# A nanobody interface with a VRR-NUC domain-containing protein

The target was a VRR-NUC domain-containing protein, with the sequence: MALPGGKAISTVRINMAEPIIRESKVEKRCCEYAQGRGWWVSKFTAPGKKAVPDRVLIRGGIVLFIEFKRPGEEPTAQQYHRHKEMRKAGANVTWVDNFADFKNYIIAFE

The starting binder was a nanobody (VHH): DVQLQESGGGLVQAGGSLRLSCAASGSISSFDYMGWWRQAPGKEREFVARIKSLGRTRLADSVKGRFTISIDSAENTLALQMNRLKPEDTAVYYCFAYDYNSYWGQGTQVTVSS

A model of the two together, with the target as the first chain:
């Protein structure tokens, strides 16, 4: 499947909220599900380091860093590089583009 | 490119046993974890079992005490031993591996008749 990422999305549209809302809705649903299963969930930031995962999830001594993508989107090259760097340091880093895969992923760590 | 191939599925009577195998084209030790998922007709794919590269295992509550997951490093295979099978275990079973990218097999059918 060819990635539509050959089109640069550089313009903020009148309905730009539609793609952001879809990504935000997936992220919100995933985070609420994880919280309901006892995961501590927070936004993750790293001052001075770009492309870090969106969220950190913690439960029972397990720490997960998760990047949320729109359905069909993959991590950008910057995100892939940063995620690999963090994984080399020992972190559990993944990405998801839908709720079903997110659910399966966190259950596998419980 | 990683390829996973399941084998060992089939038809079995309730109470019987089957052993599923998953052969990987690359070294199994390179994955963070491997596992088995299953999907029955009309249902969502569900977690069955996984094993991490350092040996820790987890099984779904519905199969604990009946299924065992293991890695055979010499054969470079992942296995799922399924004992005391029930009709509700009927599903297509998928091998899964993860190393930041997800890899799935084609699935193998397990049918448990009463």
């Amino acid at each position: 499947m060819a990635l539509p990422g050959g089109k640069a999305i550089s313009t903020v549209r009148i309905n730009m909220a539609e793609p952001i809302i879809r990504e935000s809705k997936v992220e919100k649903r995933c985070c609420e599900y994880a919280q309901g299963r006892g995961w501590w969930v927070s936004k993750f930031t790293a001052p001075g380091k770009k492309a870090v995962p969106d969220r950190v999830l913690i439960r029972g001594g397990i720490v997960l860093f998760i990047e949320f993508k729109r359905p069909g989107e993959e991590p950008t090259a910057q995100q892939y590089h940063r995620h690999k760097e963090m994984r080399k340091a020992g972190a559990n880093v993944t990405w998801v583009d839908n709720f079903a895969d997110f659910k399966n992923y966190i259950i596998a760590f419980e | 490119d990683v390829q996973l191939q399941e084998s060992g599925g089939g038809l079995v009577q309730a109470g019987g046993s089957l052993r599923l195998s998953c052969a990987a084209s690359g070294s199994i030790s390179s994955f963070d974890y491997m596992g088995w998922w299953r999907q029955a007709p009309g249902k969502e794919r569900e977690f069955v079992a996984r094993i991490k590269s350092l040996g820790r295992t987890r099984l779904a509550d519905s199969v604990k005490g009946r299924f065992t997951i293991s890695i055979d490093s010499a054969e470079n295979t992942l296995a799922l031993q399924m004992n005391r099978l029930k009709p509700e275990d009927t599903a297509v079973y998928y091998c899964f591996a993860y190393d930041y990218n997800s890899y799935w097999g084609q699935g193998t059918q397990v049918t448990v008749s009463s």

Numbering is sequential along each chain and follows no antibody scheme. All structures and outcomes came from computational prediction, and none was confirmed by experiment.

The site comprised a helical stretch from target K103 to F109, the adjoining E110, a strand (V93 to W95) and a helix bearing Y80, H83 and R87. Binder Y33 in CDR1 and R50, K52 and R58 in CDR2 gathered around the target's C-terminal end, while framework E44, W37 and F47 met target K103, N104 and I107, respectively. In CDR3, Y98 and Y100 lay against the strand, and binder D32 formed a salt bridge with target R87. Each trial was made from, and compared with, the best design so far, called the baseline.

## The aromatic contacts around target F109 and H83

Trial 1 introduced K52F, which scored far below the baseline. Binder K52 had rested against target F109, whereas the variant could not be placed reliably on the target. Pairing aromatic rings is chemically reasonable, and no dependable contacts were available to explain the result.

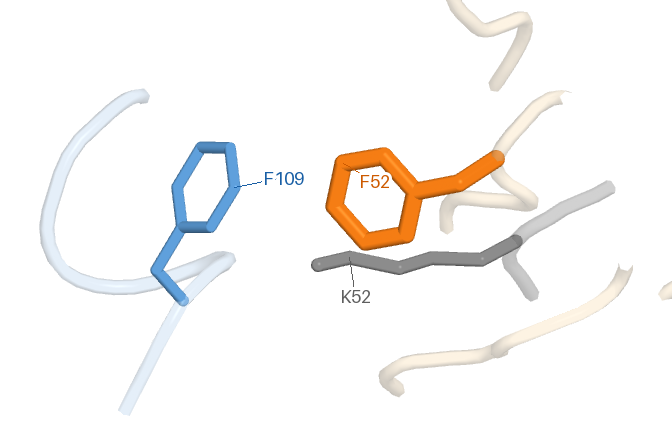
K52F beside target F109, with the old side chain in gray, the new one in orange and the target in blue. Each close-up shows one of several predicted models, with close polar atoms joined by dashes; the text goes by what most predictions agree on, which may be fewer bonds.

Trial 2 combined Y33W with Y100S, and the pair was predicted to be harmless. Binder W33 kept the contacts with target Y105 and F109 and added A108, while binder R50 reached F109. The small S100 retained target W95 but lost Y80, H83 and R87, and binder Y98 lost its hydrogen bond to the target V93 backbone. Gains in one patch may have offset losses in the other. Neither change was kept.

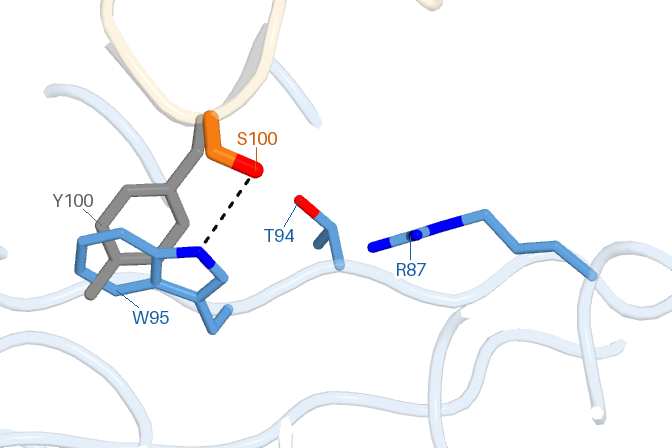
Y100S with target R87, T94 and W95, the old binder laid onto the new pose.

With Y33F alone, in trial 3, predicted affinity rose. The ring stayed against target F109 and exchanged Y105 for A108, which binder W37 now also touched. Removing the hydroxyl plausibly suited this nonpolar patch, where a buried polar group would need a partner. F33 entered the baseline.

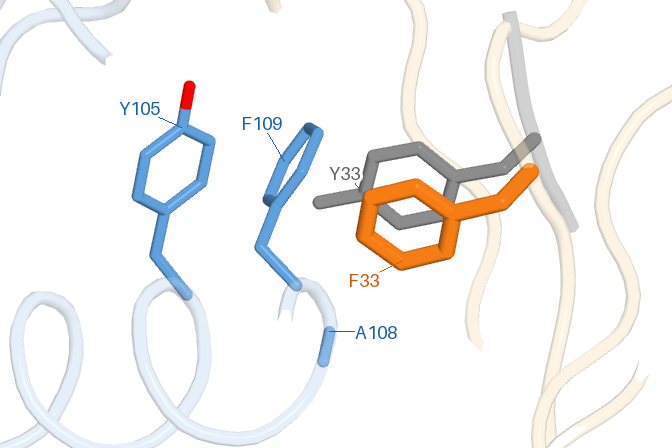
Y33F among target Y105, A108 and F109.

Trial 4 paired the reversal F33Y with Y100F and scored far below the baseline. Binder F33 had touched target A108 and F109, and Y100 had lain among target Y80, H83, R87 and the strand, hydrogen bonding to H83. The variant had no dependable binding geometry. The fall exceeded what undoing trial 3 would suggest, so Y100F probably contributed, although S100 had lacked the H83 bond without a net penalty.

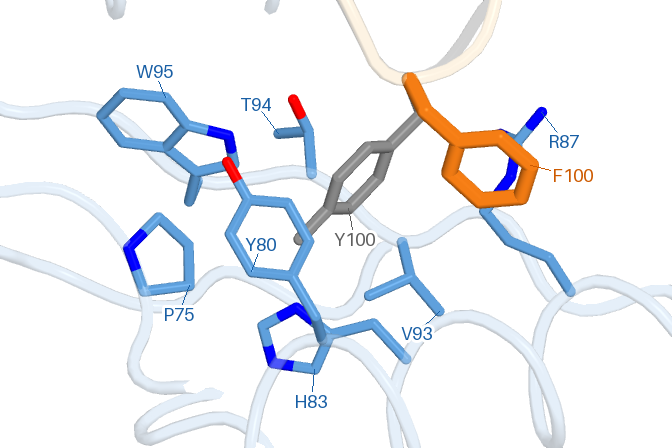
Y100F laid onto the earlier design's pose, with target P75, Y80, H83, R87, V93, T94 and W95.

## The target's C-terminal backbone and strand

In trial 5, K52F and R58K together were predicted to be harmful. Binder F52 made fuller contact with target F109, which K52 only grazed in this baseline. However, R58 had hydrogen bonded to the backbone of target I107 and E110, whereas K58 held only E110, and the binder shifted. The lost bond or the shift may have outweighed the aromatic contact.

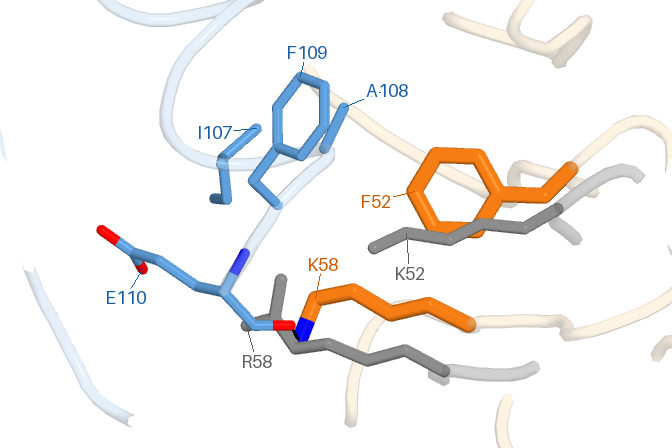
K52F and R58K with target I107, A108, F109 and E110.

Predicted affinity fell sharply in trial 6, which combined R58E with Y100F. No convincing complex emerged. Glutamate cannot donate the hydrogen bonds that binder R58 made to the target backbone and might be repelled by target E110, while phenylalanine lacks the hydroxyl of Y100. Either change, or both, could have been responsible.

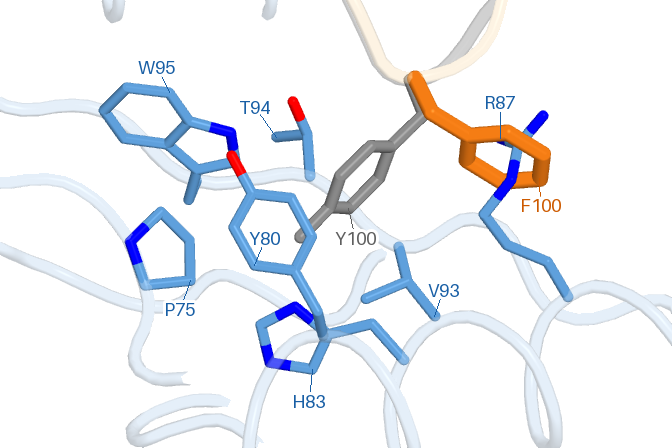
Y100F near target P75, Y80, H83, R87, V93, T94 and W95, the variant laid onto the earlier design's pose.

Trial 7 made the single change Y98H and scored above the baseline. Histidine gave up the tyrosine's bond to the target V93 backbone but kept the hydrogen bond to T94 and the contact with Y105. Nearby, binder Y100 reached target P75 and bonded through its backbone to T94, and binder N101 bonded to target W95. The smaller ring may have let CDR3 settle more closely along the strand. H98 was carried forward.

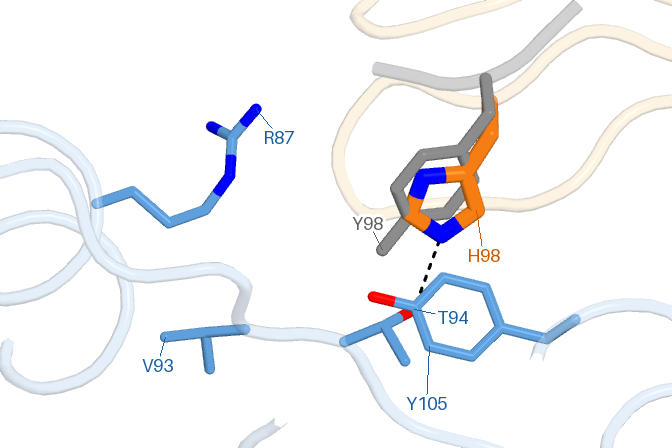
Y98H with target R87, V93, T94 and Y105.

R58K and N101Y, in trial 8, left predicted affinity essentially unchanged. Binder K58 touched target I107 but lost the arginine's backbone bonds, and Y101 lay against target W95 where asparagine had made a hydrogen bond. Added aromatic contact may have compensated for the lost polar ones. The baseline stayed as it was.

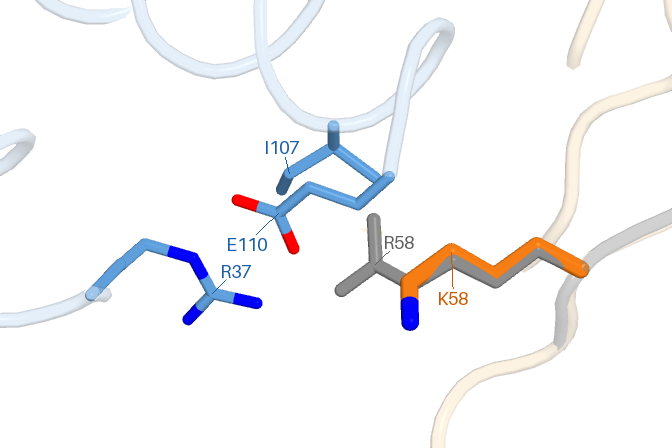
R58K with target R37, I107 and E110, the old binder laid onto the new pose.

Trial 9 again applied K52F and R58K, and the pair was predicted to be helpful. As in trial 5, binder F52 pressed against target F109, which lysine had only brushed, and K58 bonded to the backbone of target E110 but not I107. These contacts therefore did not explain the opposite outcome. The two baselines differed only by Y98H, which may have steadied the binder enough to accommodate the pair. Both changes were retained.

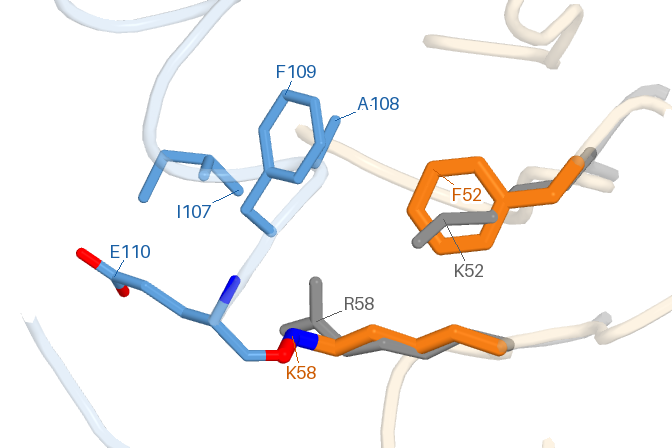
K52F and R58K beside target I107, A108, F109 and E110.

## CDR3 around target W95, and the edge of CDR2

Trial 10, combining Y100W with S102G, scored far below the baseline. Binder Y100 had fitted between target P75, the H83 helix and the strand, while S102 had no persistent partner. The variant's placement was too uncertain to interpret. Tryptophan may have been too bulky for that space, or glycine may have loosened the loop.

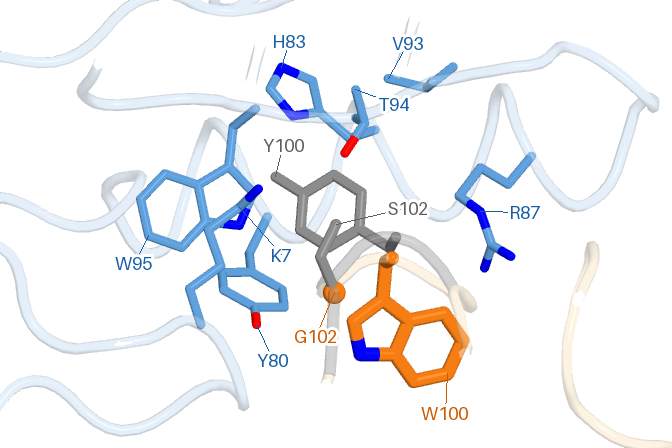
Y100W and S102G laid onto the earlier design's pose, with target K7, Y80, H83, R87, V93, T94 and W95.

In trial 11, N101H was predicted to be harmless. Histidine preserved the asparagine's hydrogen bond to target W95 and also laid its ring against that residue. The extra contact brought no clear advantage, and the change was not adopted.

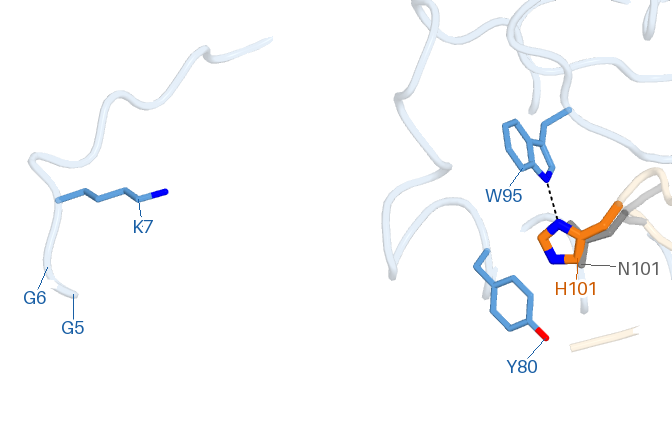
N101H with target G5, G6, K7, Y80 and W95.

When R56S accompanied N101H in trial 12, predicted affinity rose. Binder H101 again kept the bond to target W95 and leaned against it, now touching target Y80 too. Since N101H alone had been neutral, R56S appeared to make the difference, at least alongside H101. Neither R56 nor S56 contacted the target consistently, so the effect was presumably indirect. Both changes joined the baseline.

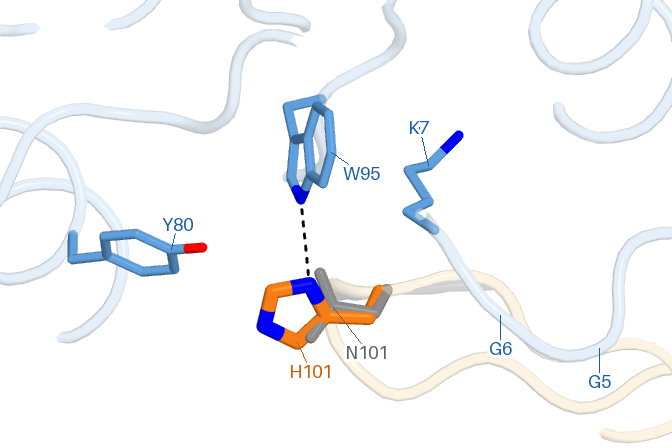
N101H in trial 12, with target G5, G6, K7, Y80 and W95.

## The loops facing the target's helices

Trial 13 brought together F52P and H98Q, which were predicted to be very harmful. Binder Q98 reproduced the histidine's bond to target T94 and its contact with Y105, whereas P52 lost the phenylalanine's contact with target F109. Proline can also distort a loop, making it the likelier cause, although neither change was tested alone.

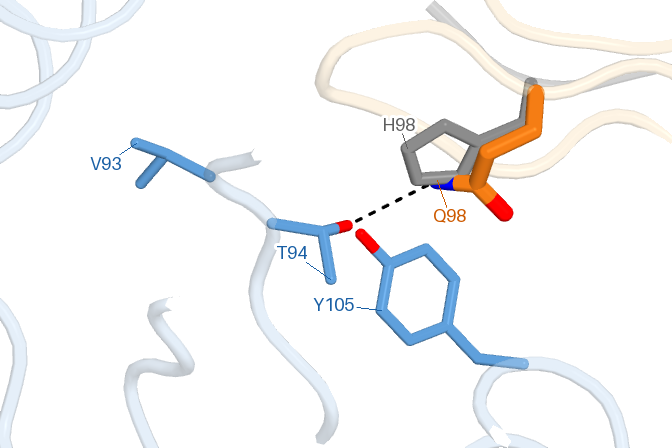
H98Q with target V93, T94 and Y105.

The design carrying S53R and S102N scored above the baseline in trial 14. Neither serine had a stable target partner. Binder N102 made marginal contact with target D101, and binder H98 added close contact with target T94. Binder R53 approached target R87, a normally unfavorable meeting of positive charges, so the contacts explained the gain poorly. Both changes were kept.

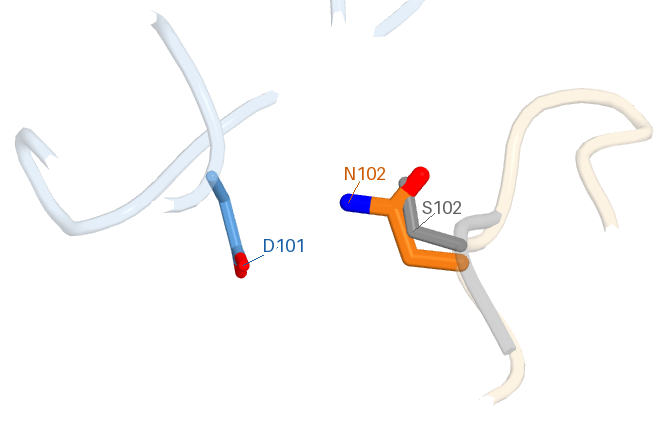
S102N beside target D101.

Trial 15 introduced D32E and R50F, and predicted affinity fell steeply. Despite keeping its charge, binder E32 lost the salt bridge to target R87. F50 touched target N104, I107 and A108 but could not replace the arginine's bond to the A108 backbone. Binder W37, F52 and F96 gained contacts along that helix, yet F33 and F52 both left target F109. The new packing apparently could not make up for these losses.

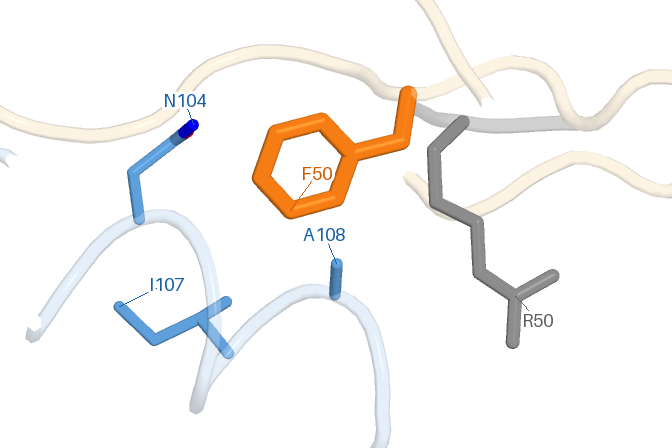
R50F with target N104, I107 and A108.

In trial 16, the reversals H98Y and N102S scored far below the baseline. Binder Y98 kept the contacts with target T94 and Y105, but S102 lost the slight contact with target D101, and binder H101 no longer bonded to target W95. This echoed trial 7, in which a bond to W95 appeared with H98, although the paired changes prevented a firm attribution. Neither was retained.

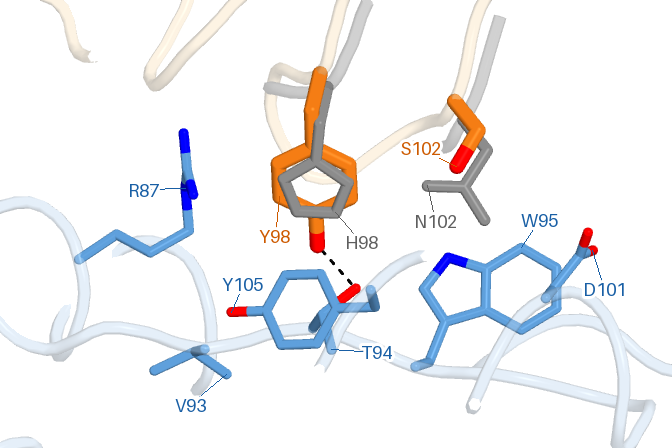
H98Y and N102S with target R87, V93, T94, W95, D101 and Y105.

## The interface as a whole

The best design came from trial 14 and scored far above the start, with a confidently predicted interface. It carried Y33F, K52F, S53R, R56S, R58K, Y98H, N101H and S102N.

Its sequence was: DVQLQESGGGLVQAGGSLRLSCAASGSISSFDFMGWWRQAPGKEREFVARIFRLGSTKLADSVKGRFTISIDSAENTLALQMNRLKPEDTAVYYCFAHDYHNYWGQGTQVTVSS

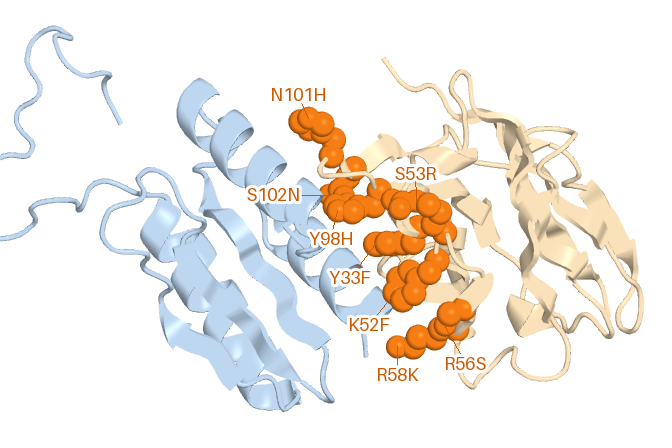
The final complex, with the target in pale blue, the binder in pale orange and side chains that differ from the start as orange spheres.

At the target's C-terminal end, the predictions favored nonpolar rings at binder positions 33 and 52 against target F109, flanked by positively charged hydrogen bond donors at 50 and 58 for the backbone of target I107, A108 and E110. The F52 and K58 pair helped only once H98 was present. Framework W37, E44, F47 and W104 also contacted the helix but were never varied.

At the strand and neighboring helix, the predictions favored a compact hydrogen bonding ring at binder position 98 for target T94, and tyrosine at 100 to span both elements. Asparagine or histidine at binder 101 could bond to target W95, and the short acidic D32 paired with target R87. Binder R53, S56 and N102 accompanied gains without a clear structural explanation.

The predictions argued against phenylalanine or tryptophan at binder position 100, an acid at 58, proline at 52, D32E with R50F, and H98Y with N102S. All of these were tried in pairs, so the warnings apply most firmly to the combinations tested.